Researcher: The target is the energy transducer TonB from Sporocytophaga, possibly just one domain of it: MFRFILLFILILPVKTFGQNYKAAESSADSIIPATFKGDLQKFLVKTLKYPPEAVKEGIQGKVVVAFSVDTNGVISNPRVEKSVHESLDNEALRLIRLMPPWNPATQNGKTVMSEKSFPVIFRVTEK

The starting binder is a nanobody: QVQLQESGGGLVQPGGSLRLSCAASGTLSSGRFYGWYRQAPGKERELVASIFGDIIFIYAESVEGRFTISRDNVKNTLYLQMNSLKPEDTAMYYCRDQRGDSWGQGTQVTVSS

In silico complex, binder last:
């Protein structure tokens, strides 16, 4: 639990180790989530593909990639949270690794680190 | 190229459901992404769900498991089924194809008790 030092400056009167913004935290339980900056659909058009080998072998399912977004919007620690198959997992990870910086999450008007989950559903067409 | 028009919004209580429709003026391409976006007051417009053909589906984390994008190729209509609606889902909702440069009027969804 190490989150207070990100800002160093604010909210000083009540402190448990690493939580110098505790009082503000209780009054602002709502967090505005991190968001993709720009047009996500245009990014998907340019980047995301159904791996040809997965199509050929009928491999389908829902991959969930998790990652962190820091206070500058930079993505780190992309990892597969829900796996389907190496081919689809790798494509979903590739998509996340190519993303530009996001708009970071905010709480009480201040940027905070956040965790994001990004599901990608691949489904073969029967017909 | 293809013009898209949104409908189906309304006022609903938390936990309720709505289905939004996006009627196309012509044939929906199987080789394009189509998406639903939303914009709440004071916030940036965000992609809520996107579909490529019938084979790739993308959802914003905040709606995953609650919203379903689909398309009807006979009616040339995209749908957004919205279940378990929350006050946070209140926004103007828009549909677009991948090349759209302008936004339509949208359809308002308001979730309040």

Where do they meet?

Modeller: The site has a helical part, including target Gln41, Leu44 and Val45, and a strand part, including target Phe118 through Arg123. Binder Phe33 in CDR1 rests on the helix, CDR2 runs along the strand, and framework Glu61 and Glu64 form salt bridges with target Lys116 and Lys62. Numbering is sequential along each chain, not by an antibody scheme. All structures and binding effects here are predicted by computation, not measured in a laboratory.

Researcher: What happens with tyrosine in place of the binder's Phe33 and isoleucine in place of Gly35?

Modeller: Predicted binding is greatly reduced, and the mutant has no reliable placement. Phe33 lies against target Gln41, Leu44 and Val45, while Gly35's backbone hydrogen-bonds to that glutamine. Both substitutions add bulk near the helix and may crowd it, but their effects cannot be separated.

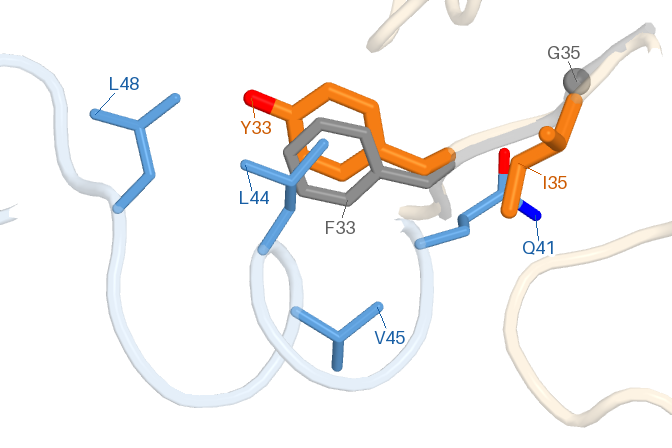
Tyr33 and Ile35 overlaid on the earlier pose near target Gln41, Leu44 and Val45, with old side chains gray, new ones orange and target residues blue. In every panel, a dashed line is a polar contact in that particular model; only those that persist from model to model count as bonds in the text.

Researcher: And asparagine in place of Asp54?

Modeller: That is predicted to weaken binding sharply, leaving no dependable pose. Asp54 makes a hydrogen bond involving backbone with target Arg123. Asparagine is similar in shape but neutral, so the negative charge may matter near that arginine, though no salt bridge is modelled.

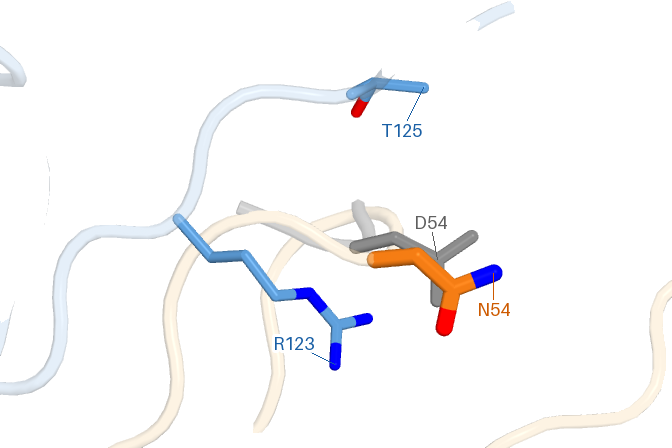
Asparagine in place of Asp54, overlaid on the earlier pose beside target Arg123 and Thr125.

Researcher: How about phenylalanine in place of Ile55, with glutamine in place of Phe57?

Modeller: The modelled interface deteriorates severely, and the binder's position becomes uncertain. The original residues pair backbone to backbone with target Arg123 and Ile121, respectively, and their side chains cover that stretch. Losing the ring at 57 or enlarging 55 could disturb this pairing.

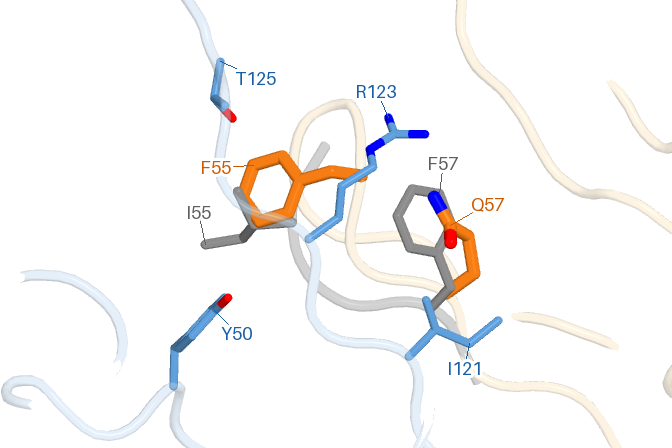
Phe55 and Gln57 overlaid on the earlier pose, with target Tyr50, Ile121 and Arg123.

Researcher: Suppose tyrosine in place of Phe33 comes with tryptophan in place of Tyr34?

Modeller: The pair is predicted to impair binding heavily, with no credible pose. Tyr34 only grazes target Gln41, whereas Phe33 sits on the helix. Tyr33 is common to both CDR1 mutants so far, which makes it suspect, but it never appears alone.

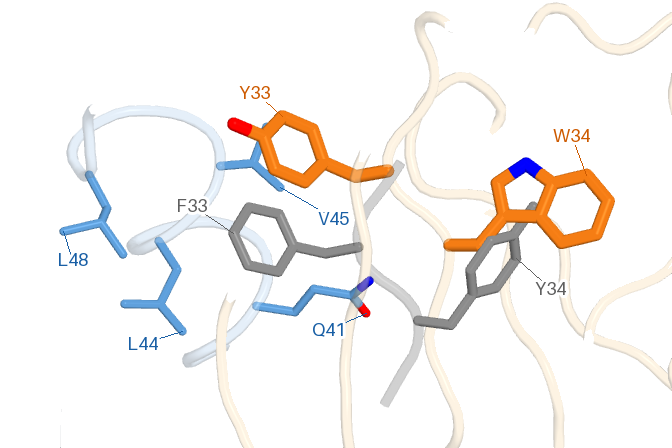
Tyr33 and Trp34 with target Gln41, Leu44 and Val45.

Researcher: What does asparagine in place of Tyr59 do?

Modeller: Predicted binding falls steeply, and no clear pose emerges. Tyr59 leans on target Ile121, and a short polar amide probably cannot cover that hydrophobic side chain as a ring does.

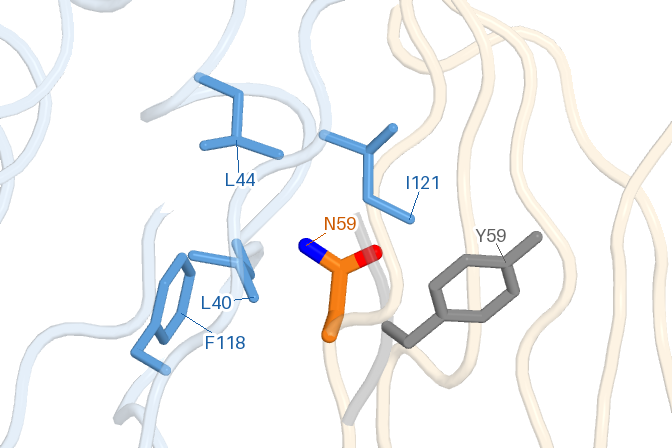
Asparagine in place of Tyr59, overlaid on the earlier pose with target Phe118 and Ile121.

Researcher: What about alanine in place of Phe33 and isoleucine in place of Phe52?

Modeller: Together they are predicted to boost binding greatly, and this becomes the best design so far. Ala33 only brushes target Gln41 and Val45, but Ile52 settles against target Leu44, where Phe52 had no stable contact. Binder Tyr37 loses its hold on target Asp39. Removing two rings may let the helix sit more comfortably, though neither substitution can take the credit alone.

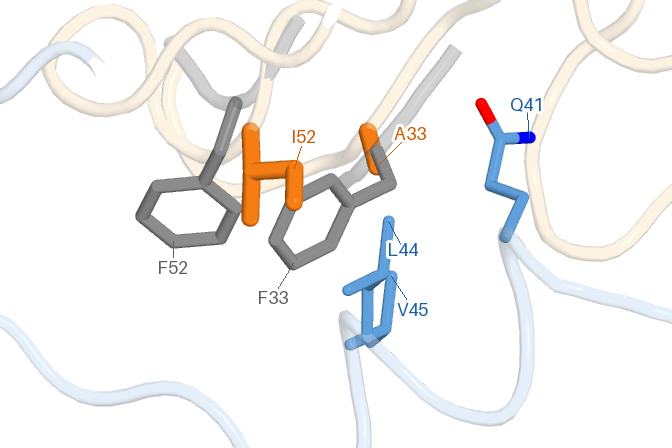
Ala33 and Ile52 with target Gln41, Leu44 and Val45.

Researcher: On that design, how does leucine in place of Phe57 fare?

Modeller: It is predicted to diminish binding substantially. Phe57 lies across target Ile121 and Arg123 and shares a backbone hydrogen bond with Ile121. Leucine keeps only glancing contacts, the binder shifts, and its Ile52 leaves target Leu44. Hydrophobicity alone seems insufficient; the flat ring may hold the strands in register.

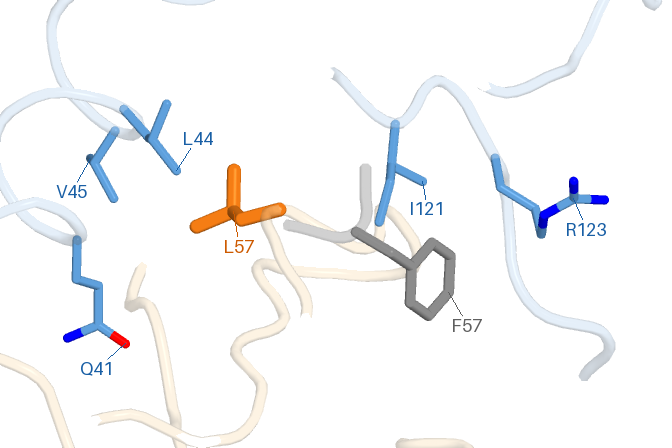
Leucine in place of Phe57, with target Leu44, Ile121 and Arg123.

Researcher: And histidine in place of Phe57, alongside isoleucine in place of Asp101?

Modeller: Predicted binding is much reduced, without a trustworthy pose. Histidine's smaller, more polar ring may cover target Ile121 and Arg123 poorly. Asp101 has no regular target contact, although replacing it could also contribute.

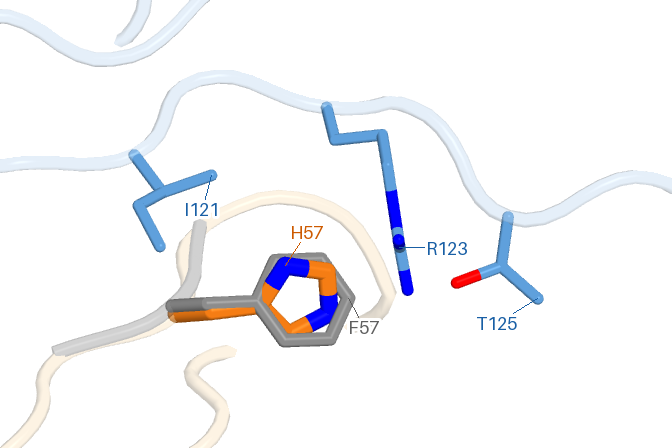
Histidine in place of Phe57, with target Ile121, Arg123 and Thr125.

Researcher: What follows from threonine in place of Gly100, in CDR3?

Modeller: The modelled interface improves, so Thr100 joins the best design so far. Neither residue touches the target consistently, so direct contacts do not explain it. Elsewhere, target Gln41 gains hydrogen bonds with binder Arg96 and the Tyr34 backbone, while losing the one with Gly35. Threonine may restrain the loop in a useful shape.

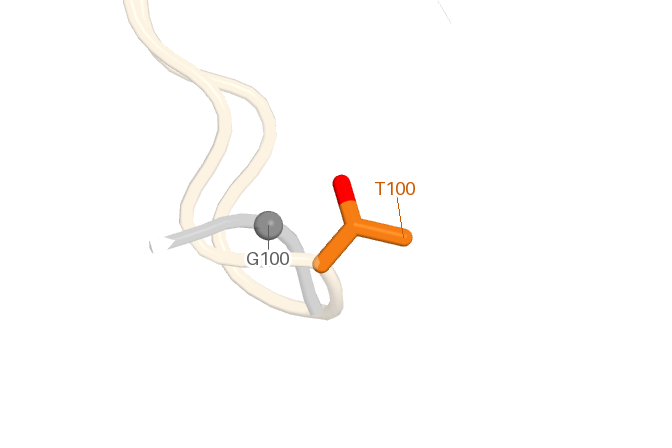
Threonine in place of Gly100, with no target residue close enough to be drawn.

Researcher: How do valine in place of Ile56 and arginine in place of Tyr59 work out?

Modeller: They are predicted to weaken binding drastically, and the binder finds no convincing position. Ile56 nestles against target Leu48, Tyr50 and Phe122, which the shorter valine may reach less well. Arginine meanwhile puts a charge where Tyr59 covers target Ile121.

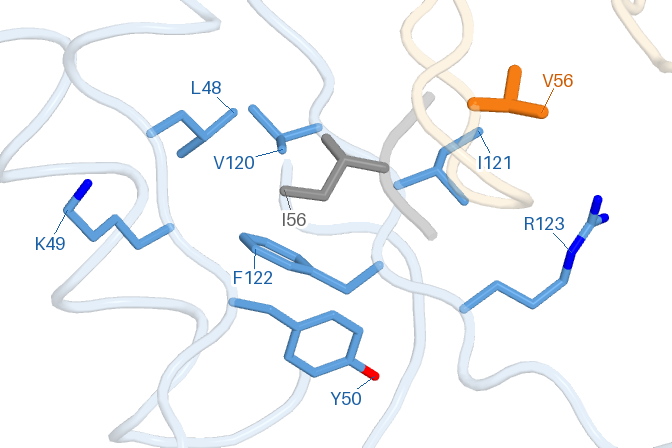
Valine in place of Ile56, overlaid on the earlier pose with target Leu48, Tyr50 and Phe122.

Researcher: And arginine in place of Tyr59 by itself?

Modeller: Predicted binding is again far lower, with no reliable pose. Arginine is enough to do the damage, so valine's effect remains unknown. As with asparagine, the inference is that target Ile121 prefers an aromatic neighbour to a strongly polar one.

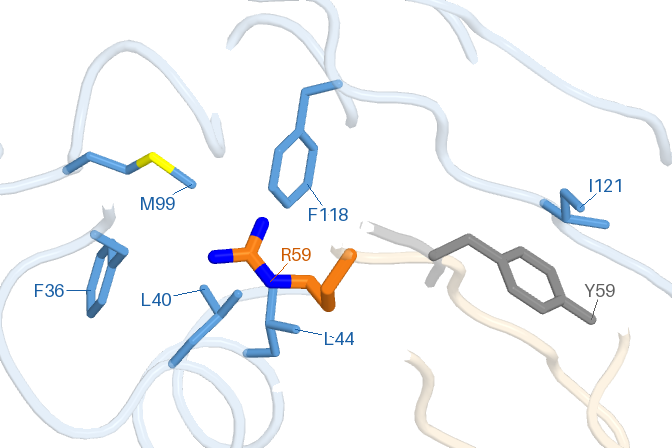
Arginine in place of Tyr59, overlaid on the earlier pose with target Phe118 and Ile121.

Researcher: What about phenylalanine in place of Ile58, plus asparagine in place of Arg96?

Modeller: The modelled interface deteriorates badly. Ile58 fits among target Leu44, Phe118 and Val120, whereas the ring meets target Leu40 and Leu44 in a shifted pose. Asn96 gives up arginine's salt bridge to target Asp39 and its hydrogen bond to Gln41. Binder Ile55 also loses its backbone pairing. Either substitution could be responsible.

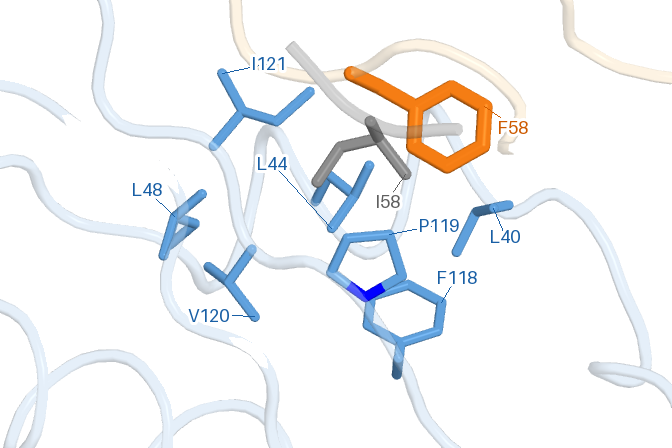
Phenylalanine in place of Ile58, with target Leu40, Leu44, Phe118 and Val120.

Researcher: What does glutamate in place of Ser50 give?

Modeller: It is predicted to impair binding severely, and the pose is unresolved. Ser50 sits close against target Gln41 and hydrogen-bonds to it. A longer, charged side chain probably has too little room there.

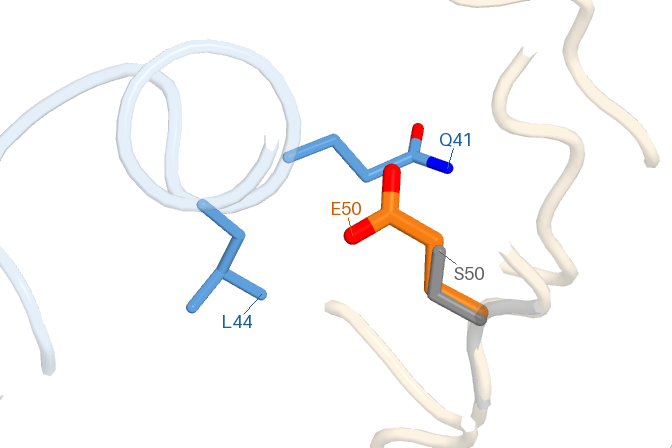
Glutamate in place of Ser50, overlaid on the earlier pose with target Gln41 and Leu44.

Researcher: And lysine in place of Ile58?

Modeller: Predicted binding drops sharply, with no well-defined complex. Ile58's neighbours, target Leu44, Phe118 and Val120, are all nonpolar, so lysine would likely bury a charge without a partner.

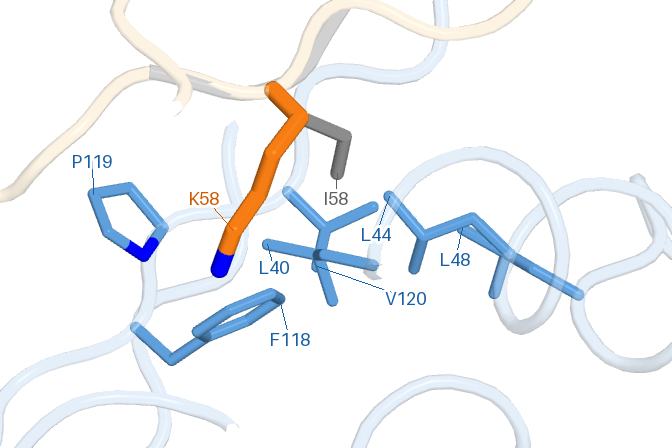
Lysine in place of Ile58, overlaid on the earlier pose with target Leu44, Phe118 and Val120.

Researcher: How does the design respond to arginine in place of both Gly53 and Ile55?

Modeller: This is predicted to strengthen binding, and both carry forward into the best design so far. Gly53 has no lasting contact, but Arg53 hydrogen-bonds to the backbone of target Val45 and Leu48, plausibly to carbonyls exposed where the helix ends. Arg55 retains isoleucine's contact with target Tyr50 and its backbone pairing with Arg123. Binder Arg32 and Ile52 also gain contact with target Val45. The new bonds point to Arg53, but no mutant isolates it.

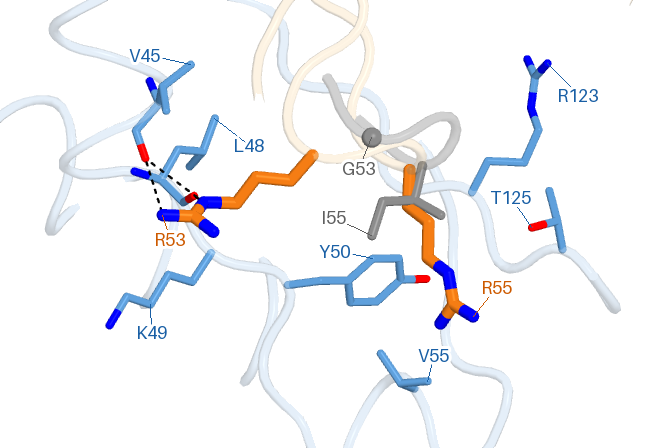
Arg53 and Arg55 with target Val45, Leu48, Tyr50 and Arg123.

Researcher: What about glycine in place of Ser50 and arginine in place of Ile52?

Modeller: That combination is predicted to diminish binding greatly, and no firm pose remains. Glycine removes the hydroxyl facing target Gln41, and arginine brings charge to where Ile52 meets target Leu44 and Val45. Either could be costly.

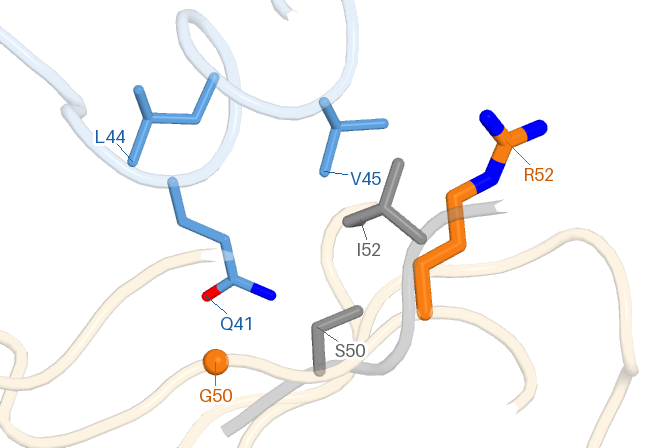
Gly50 and Arg52 with target Gln41, Leu44 and Val45.

Researcher: And isoleucine in place of Arg55, with glutamate in place of Phe57?

Modeller: Predicted binding is reduced, though less severely than with the other Phe57 mutants. Ile55 makes the same contacts as arginine. Glu57 keeps the backbone bond and packing with target Ile121 and adds a salt bridge to target Arg123, while binder Arg32 leaves target Val45. The charge pair may only partly compensate for the ring, although position 55 could contribute too.

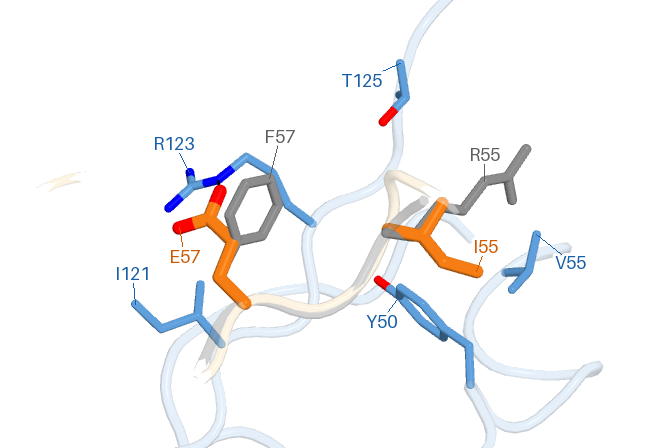
Ile55 and Glu57 with target Tyr50, Ile121 and Arg123.

Researcher: Which design comes out best overall?

Modeller: The one carrying Ala33, Ile52, Arg53, Arg55 and Thr100. Its predicted binding is greatly improved over the start, and its interface is modelled with confidence.

Its sequence is: QVQLQESGGGLVQPGGSLRLSCAASGTLSSGRAYGWYRQAPGKERELVASIIRDRIFIYAESVEGRFTISRDNVKNTLYLQMNSLKPEDTAMYYCRDQRTDSWGQGTQVTVSS

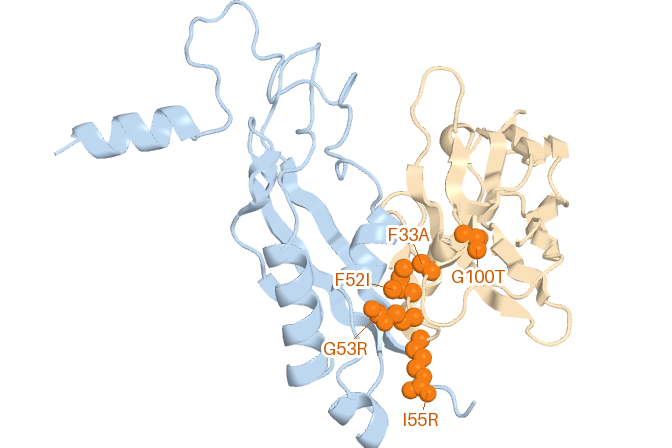
The whole final complex, with the target pale blue, the binder pale orange and side chains that differ from the start as orange spheres.

Researcher: So what does this target want from a binder?

Modeller: The predictions favor a CDR2 that pairs with the target strand through the backbone at 55 and 57. They favor phenylalanine at 57 and tyrosine at 59 over target Ile121, with isoleucines at 52, 56 and 58 against the hydrophobic surface spanning helix and strand. Near target Gln41 they favor small residues, Ser50 and, together with Ile52, Ala33.

Charge is best placed around that core: Arg53 toward the helix end, Asp54 near target Arg123, Arg96 at target Asp39, and Glu61 and Glu64 at target Lys116 and Lys62. Threonine is preferred to glycine at 100, apparently indirectly. The predictions argue against replacing Phe57, neutralizing Asp54, putting charge at 50, 58 or 59, and, less certainly, adding bulk to CDR1 beside the helix.